Student: How does a binder grip a helical surface where oily side chains lie among charged ones, most of them acidic? That is the problem posed by this bacterial sensory transduction regulator from Lactobacillales, possibly a single domain of it.

The target: MAKGVATMYVSESFETVLKNRELKLDKKDLGNDGIAFLGLYSEEDDEFPFSVVFDDSQDRTDYQITYEGIGNGKDLGLDLFDVLFTINRLNQELVAYYTLLMDPDGELFIRYVGRVTPFETFTLYELLVMGSKIASEVRRTLLELKDENDI

The starting nanobody: QVKLEESGGGSVQAGGSLRLSCAASGHIFGDAPMGWFRQVPGKEREGVARIIRDEGLAWYADSVRDRFTISQDNAKNTVYLQMNSLKLEDTAIYYCTLFEFSRDATKGGRYVWGQGTQVTVSS

Predicted complex (target, then binder):
């Protein structure tokens, strides 16, 4: 008898949660048990990408949620010291479960890293709802900050 | 409403020293960073030194490290920039700044600027 038949992967359980919530994301096979779900979040008239990436399995599975399009730290009209100070303060006071990060090119994003089983994937949907709100609010905050400062 | 007033600028020969002062009036929230930028006319302002108030954590631009020292006197609500071993390249208008982060995190932070004080280094 083939072992593992009918065992649900975390990504499949998550997909069921998305269907039940009428949320449609683009699924992409990354190879080597990597599965990504790609979507867009909105801020006023603009849309920006987010992703959920699994190191997929039928048991405890590592995942990462990333919201992009937050801004660029080099474009805020601030000295680098004050950019880093701002990121630290926003992490303390505005981004709840997520972390606000800056890559070497200055691109800002929020990310959540966690682990889940097939029976717990509803929590990812809750994180997406919170993530969309947090990403939008951080983006708006940075736009106002840029408007107030221009070295 | 915070206001910043610089003093201590002037002319000095290369290798000399100057001490800049920046007095703040008004209420400053928490650990807001204070410090100094400088500007050569026609160029962008550049950061020189920063200090987080009370803790005394300081940062310096590479071009001034080991020659300049930033310090504070919280009783006088004042920060100082001791500038030693001055070079011709240090000639600029020096601006005191405060980066004031709002109580409301959704408003971020903003710079408050002093009026600027000229530092001229001659050979």
């Amino acid at each position: 008898m083939a072992k593992g038949v009918a065992t649900m992967y975390v990504s499949e359980s998550f997909e069921t949660v998305l269907k039940n919530r009428e949320l449609k994301l683009d699924k992409k096979d990354l190879g080597n048990d990597g599965i990504a779900f790609l979507g867009l979040y909105s801020e006023e008239d603009d849309e920006f990408p987010f992703s959920v990436v699994f190191d997929d399995s039928q048991d405890r599975t590592d995942y990462q949620i990333t919201y992009e399009g937050i801004g660029n730290g080099k474009d805020l009209g601030l000295d680098l010291f004050d950019v880093l100070f701002t990121i630290n303060r926003l992490n303390q006071e505005l981004v709840a479960y997520y972390t606000l990060l800056m890559d070497p090119d200055g691109e800002l994003f929020i990310r959540y890293v966690g682990r889940v089983t097939p029976f717990e994937t509803f929590t990812l949907y809750e994180l997406l709802v919170m993530g969309s709100k947090i990403a939008s609010e951080v983006r708006r905050t940075l736009l106002e900050l840029k408007d107030e400062n221009d070295i | 409403q915070v206001k910043l007033e610089e003093s201590g600028g002037g002319s000095v020969q290369a290798g000399g020293s100057l001490r800049l002062s920046c007095a703040a009036s008004g209420h400053i929230f928490g650990d807001a960073p204070m410090g100094w930028f400088r500007q050569v006319p026609g160029k962008e302002r550049e950061g020189v030194a920063r200090i987080i108030r009370d803790e005394g954590l300081a940062w310096y631009a590479d071009s001034v490290r080991d020659r300049f020292t930033i310090s504070q006197d919280n009783a006088k609500n004042t920060v100082y920039l001791q500038m030693n071993s001055l070079k011709l390249e240090d000639t600029a208008i020096y601006y005191c700044t405060l980066f004031e982060f709002s109580r409301d995190a959704t408003k971020g932070g903003r710079y408050v600027w002093g009026q600027g004080t000229q530092v001229t280094v001659s050979s």

Tutor: It has to cover the oily patches without leaving buried charges unpartnered. Every structure and outcome here is computed by a prediction model, not measured in a lab. Numbering is sequential along each chain, with no antibody scheme. Each round alters the best design so far, the reference.

Student: Would swapping the starting reference for the Y111M variant improve our hit?

Tutor: No, a large setback is predicted. The binder's Y111, in CDR3, lies against target L78, D82, N149 and I151, and hydrogen-bonds to D82 and the D79 backbone. Its own backbone bonds to N149. With methionine, the model cannot place the binder reliably. The ring and hydroxyl probably anchor this partly oily, partly polar spot together.

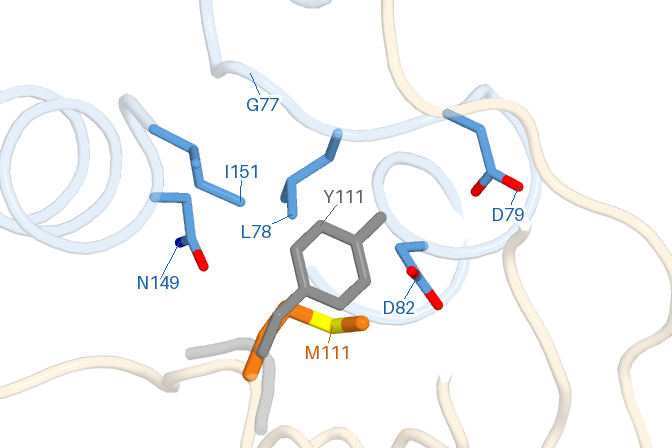
Y111M near target L78, D79, D82, N149 and I151, with the old side chain gray, the new one orange and target residues blue. Each close-up shows one of several predicted models, with close polar atoms joined by dashes; only those that persist from model to model count as bonds in the text.

Student: Is P33H+R50N+G109W deleterious to binding?

Tutor: Yes, severely, by prediction. In the reference, CDR1's P33 touches target F81 and F85, CDR2's R50 touches F81 and forms a salt bridge with D82, and CDR3's G109 makes a backbone hydrogen bond to N149. The variant has no dependable pose. Added bulk or the lost charge could be responsible, but we cannot separate them.

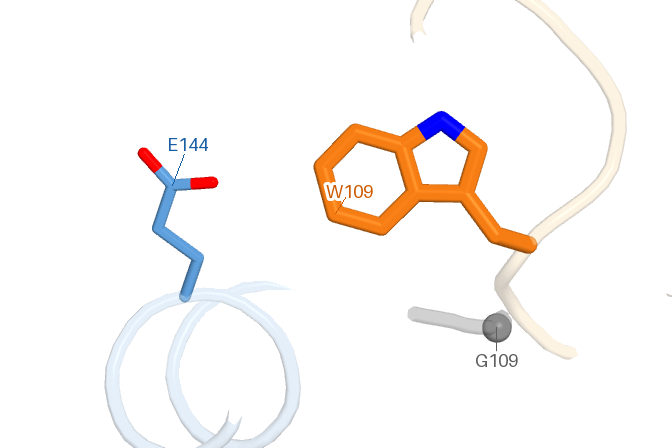
G109W laid onto the reference pose, near target E144.

Student: If we introduce A105I, should we expect the binder to improve?

Tutor: Yes, improvement is expected. This CDR3 alanine touches only target E93, whereas isoleucine also reaches R89 and L90. The binder's F101 gains contact with target F85 too. The larger side chain seems to cover both the leucine and the carbon stems of its charged neighbours. This becomes the reference.

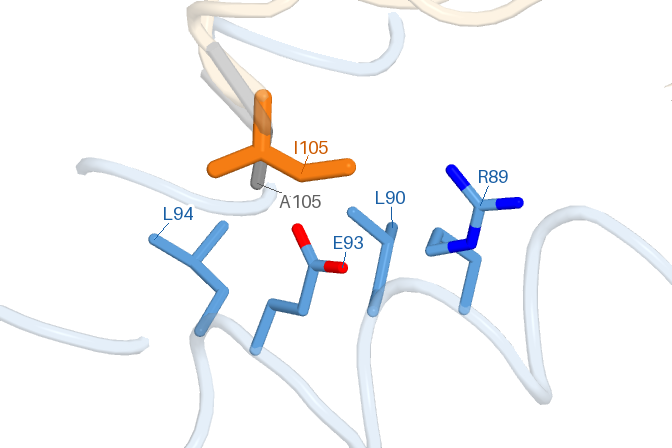
A105I beside target R89, L90, E93 and L94.

Student: Would you expect P33Y+W59Y+F101H to loosen the hold?

Tutor: Yes, the predicted hold loosens greatly. P33 rests on target F81 and F85, CDR2's W59 on F81, and CDR3's F101 on F85, T86 and R89. Afterwards no trustworthy pose remains. All three substitutions add polar character around the target's phenylalanines, but none can be blamed individually.

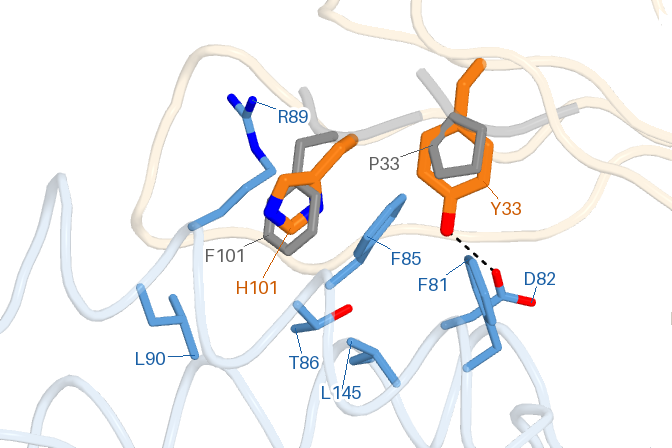
F101H and P33Y around target F81, F85, T86 and R89.

Student: Would swapping the reference for the P33F variant be an improvement?

Tutor: No, the model predicts a major setback. Proline fits against target F81 and F85, while phenylalanine leaves the binder's placement uncertain. Histidine and tyrosine here also appeared in variants that lost their pose, so I infer that an aromatic ring is too big, or that the loop needs proline's rigidity.

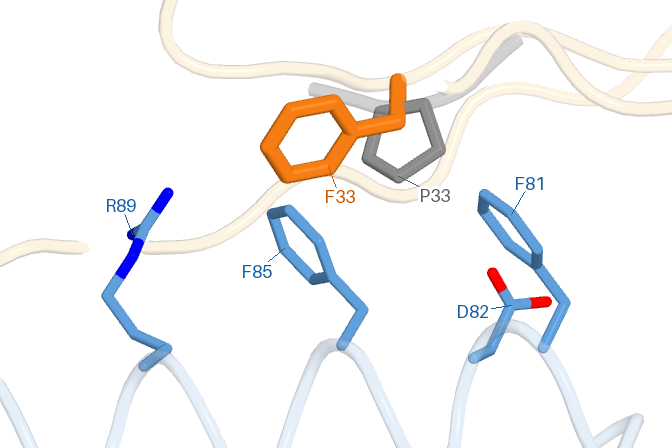
P33F laid onto the reference pose, near target F81, D82, F85 and R89.

Student: Is F101L deleterious?

Tutor: No, it is predicted to be advantageous. Leucine keeps target F85 and R89 but gives up T86. Elsewhere, binder F99 reaches target L145, binder W113 reaches I151, and the binder's S102 backbone bonds to R89, which loses its salt bridge with binder D31. A smaller hydrophobic group may let CDR3 settle more closely. We carry L101 forward alongside I105.

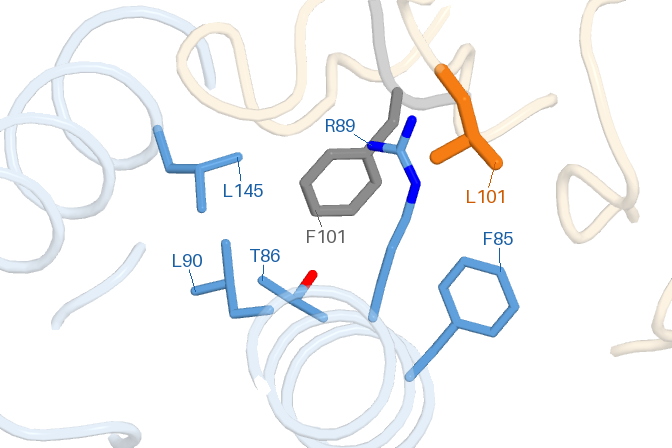
F101L among target F85, T86, R89, L90 and L145.

Student: If we introduce R50Y, should we expect improvement?

Tutor: No, expect a steep decline. Arginine lies against target F81 while pairing its charge with D82. Tyrosine cannot make that salt bridge, and the model finds no convincing arrangement for the complex.

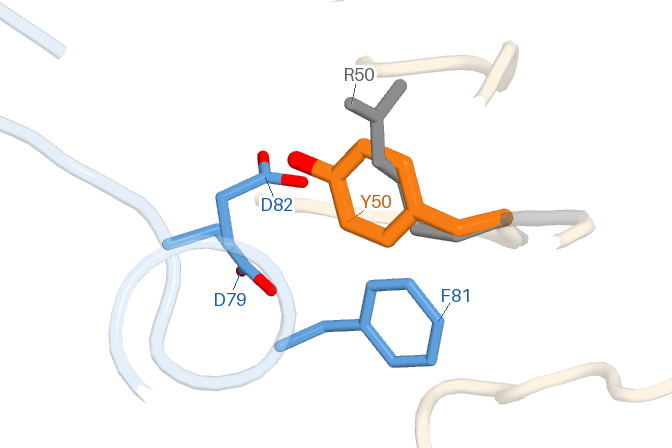
R50Y laid onto the reference pose, near target D79, F81 and D82.

Student: Would R50F loosen the hold?

Tutor: Yes, it loosens sharply in the prediction, again without a reliable pose. A ring might seem a good partner for target F81, but it offers D82 nothing. Asparagine, tyrosine and phenylalanine all remove the positive charge, which probably matters beside that aspartate.

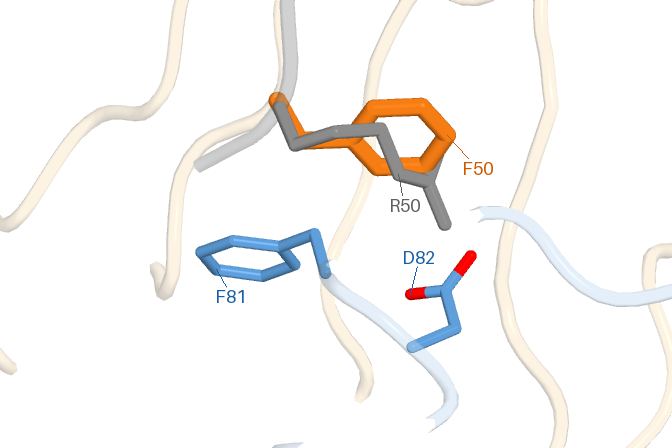
R50F laid onto the reference pose, near target F81 and D82.

Student: Would the P33V+L101F+R110K variant improve on the reference?

Tutor: No, it is a large computed setback. V33 still touches target F81 and F85, and CDR3's K110 only grazes E148 and N149, as arginine does. F101 regains T86, and the D31 salt bridge to target R89 returns. However, binder I52 loses F85, F99 loses L145, and S102 loses its bond to R89. This resembles undoing F101L, though the other substitutions may contribute.

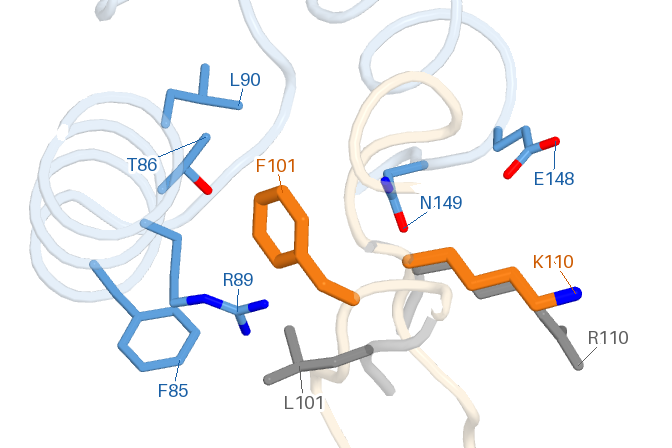
L101F and R110K with target F85, T86, R89, E148 and N149.

Student: Is F99H deleterious?

Tutor: Yes, it is predicted to be highly deleterious. In CDR3, F99 nestles among target L78, D82, F85 and L145. With histidine, the binder has no settled position. A smaller, more polar ring probably suits this mostly oily hollow poorly, even with an aspartate nearby.

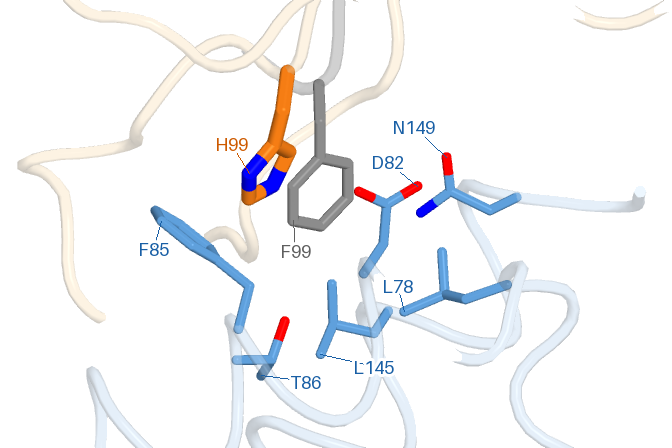
F99H laid onto the reference pose, among target L78, D82, F85 and L145.

Student: With R50K+I105L+T106L, should we expect the binder to improve?

Tutor: No, expect a large decline. K50 keeps target F81 and D82 and adds a salt bridge to D79, while L105 keeps isoleucine's partners. CDR3's T106 touches target E137 and makes a backbone bond to T141, but L106 scarcely meets that helix. Binder D31 trades F85 for the R89 salt bridge, S102 loses its R89 bond, and Y111 packs less against N149. Position 106 is a suspect, though it is not isolated.

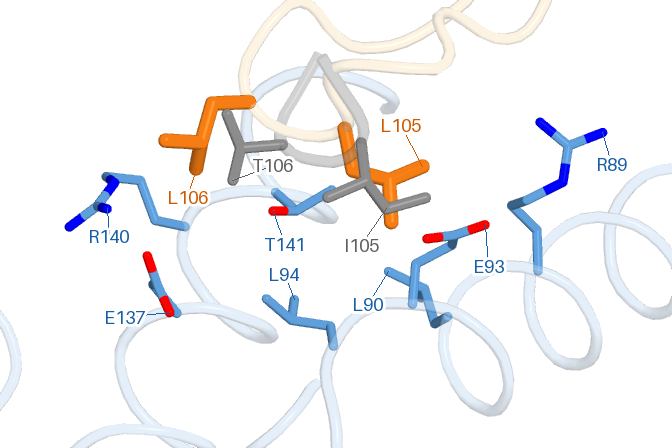
I105L and T106L near target R89, L90, E93, E137 and T141.

Student: Would you expect E100P to loosen the hold?

Tutor: Yes, the modelled hold is much looser. Neither residue at this CDR3 position touches the target consistently. Yet binder I105 loses target E93, and D31 again trades F85 for R89, although R110 gains packing and a hydrogen bond at E148. Proline restricts the backbone, so it may reshape the loop that presents the contacting residues.

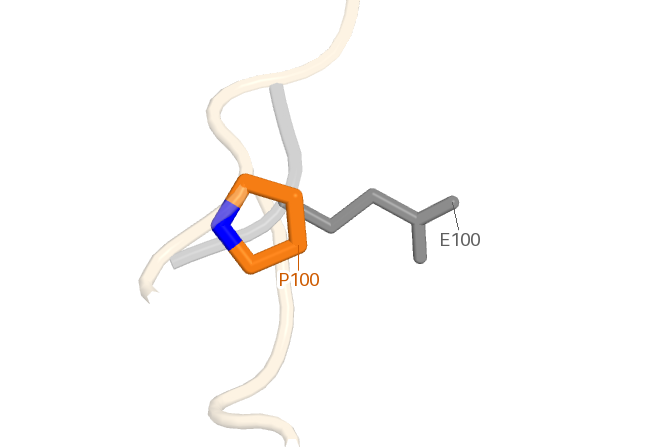
E100P, with no target residue close enough to be drawn.

Student: Would swapping the reference for L57F+T106R+R110K improve our hit?

Tutor: Yes, an improvement is predicted. CDR2's L57 has no lasting contact, whereas F57 reaches target F81. R106 keeps the backbone bond to T141 and forms a salt bridge with E137, despite lying near the positive R140. K110 still only brushes E148 and N149. The added ring and charge pair are both plausible causes, but they share this result. All three substitutions enter the reference.

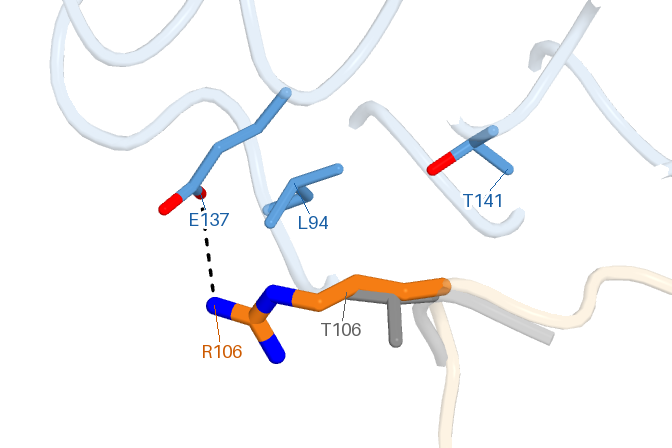
T106R beside target L94, E137 and T141.

Student: Is D31N deleterious?

Tutor: No, it is predicted to be about neutral. Aspartate and asparagine at this CDR1 position both touch target F85. The salt bridge to R89 is already absent, so the charge seems dispensable here. The reference keeps D31.

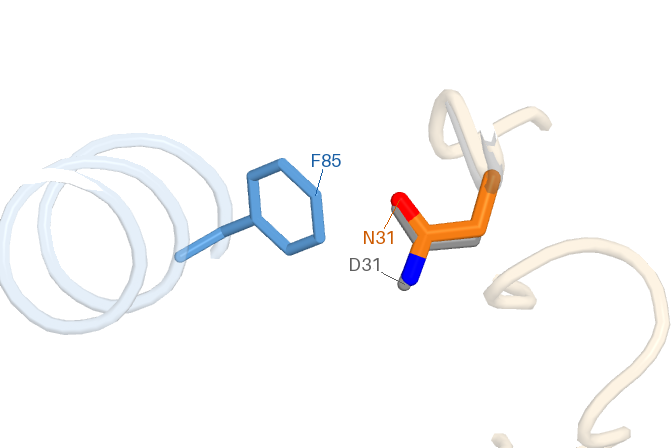
D31N beside target F85.

Student: If we introduce G109N, should we expect improvement?

Tutor: No, expect a decline. Asparagine keeps the backbone bond to target N149 and adds a hydrogen bond to R89. But binder R106 loses its bond to T141 while gaining contact with L94. Replacing glycine may shift the loop, at a cost the new bond does not repay.

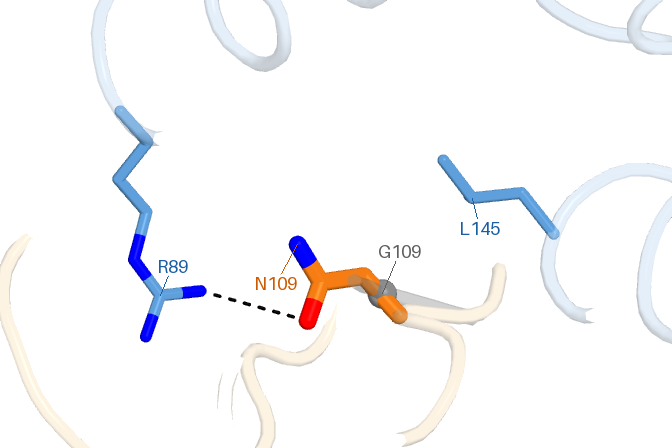
G109N near target R89 and L145.

Student: Would S102L loosen the hold?

Tutor: Yes, the prediction is a far looser hold. In the current reference, this CDR3 serine hardly meets target R89, while the leucine variant bonds to it through the backbone. However, binder I105 loses E93, and R106 again exchanges T141 for L94. A displaced loop is plausible, though these contacts do not fully explain so large a drop.

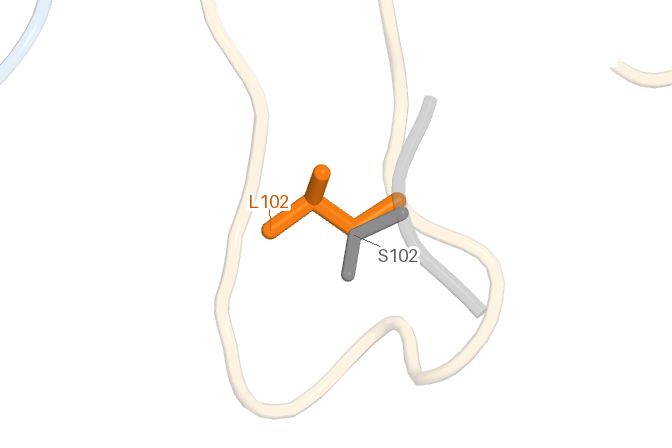
S102L, with no target residue close enough to be drawn.

Student: Which design comes out best, and what does this target want?

Tutor: The best carries L57F+F101L+A105I+T106R+R110K. It is predicted to be far better than the start, with a confidently modelled interface.

Its sequence: QVKLEESGGGSVQAGGSLRLSCAASGHIFGDAPMGWFRQVPGKEREGVARIIRDEGFAWYADSVRDRFTISQDNAKNTVYLQMNSLKLEDTAIYYCTLFELSRDIRKGGKYVWGQGTQVTVSS

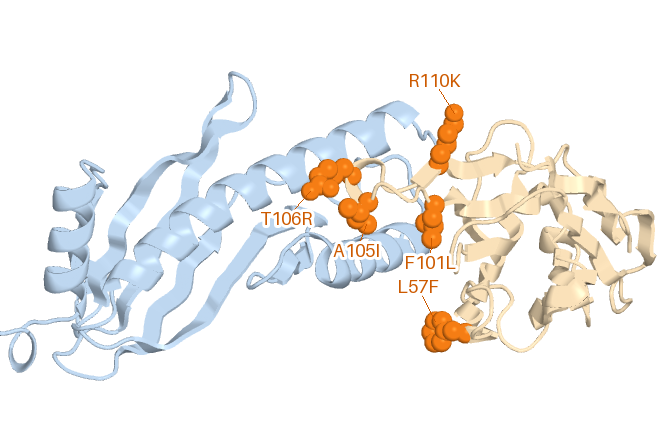
The whole final complex, with the target pale blue, the binder pale orange and side chains that differ from the start as orange spheres.

Tutor: The predictions favor a closely fitted hydrophobic cover over target F81 and F85, made by the binder's compact P33 with I52, F57 and W59. In CDR3 they favor phenylalanine at 99 for the hollow by target L78 and L145, leucine at 101 against F85 and R89, and isoleucine at 105 against L90.

For the target's acids, they favor binder R50 and Y111 on D82, with Y111 also joining framework F37 against target I151. Binder R106 pairs with E137, though its benefit, like that of F57, is seen only in combination.

They disfavor aromatic rings at binder positions 33 and 50, histidine at 99 and methionine at 111. They also favor leaving E100, S102 and G109 alone, probably because these shape CDR3: replacing each adds a hydrogen bond somewhere, yet gives a poorer predicted binder.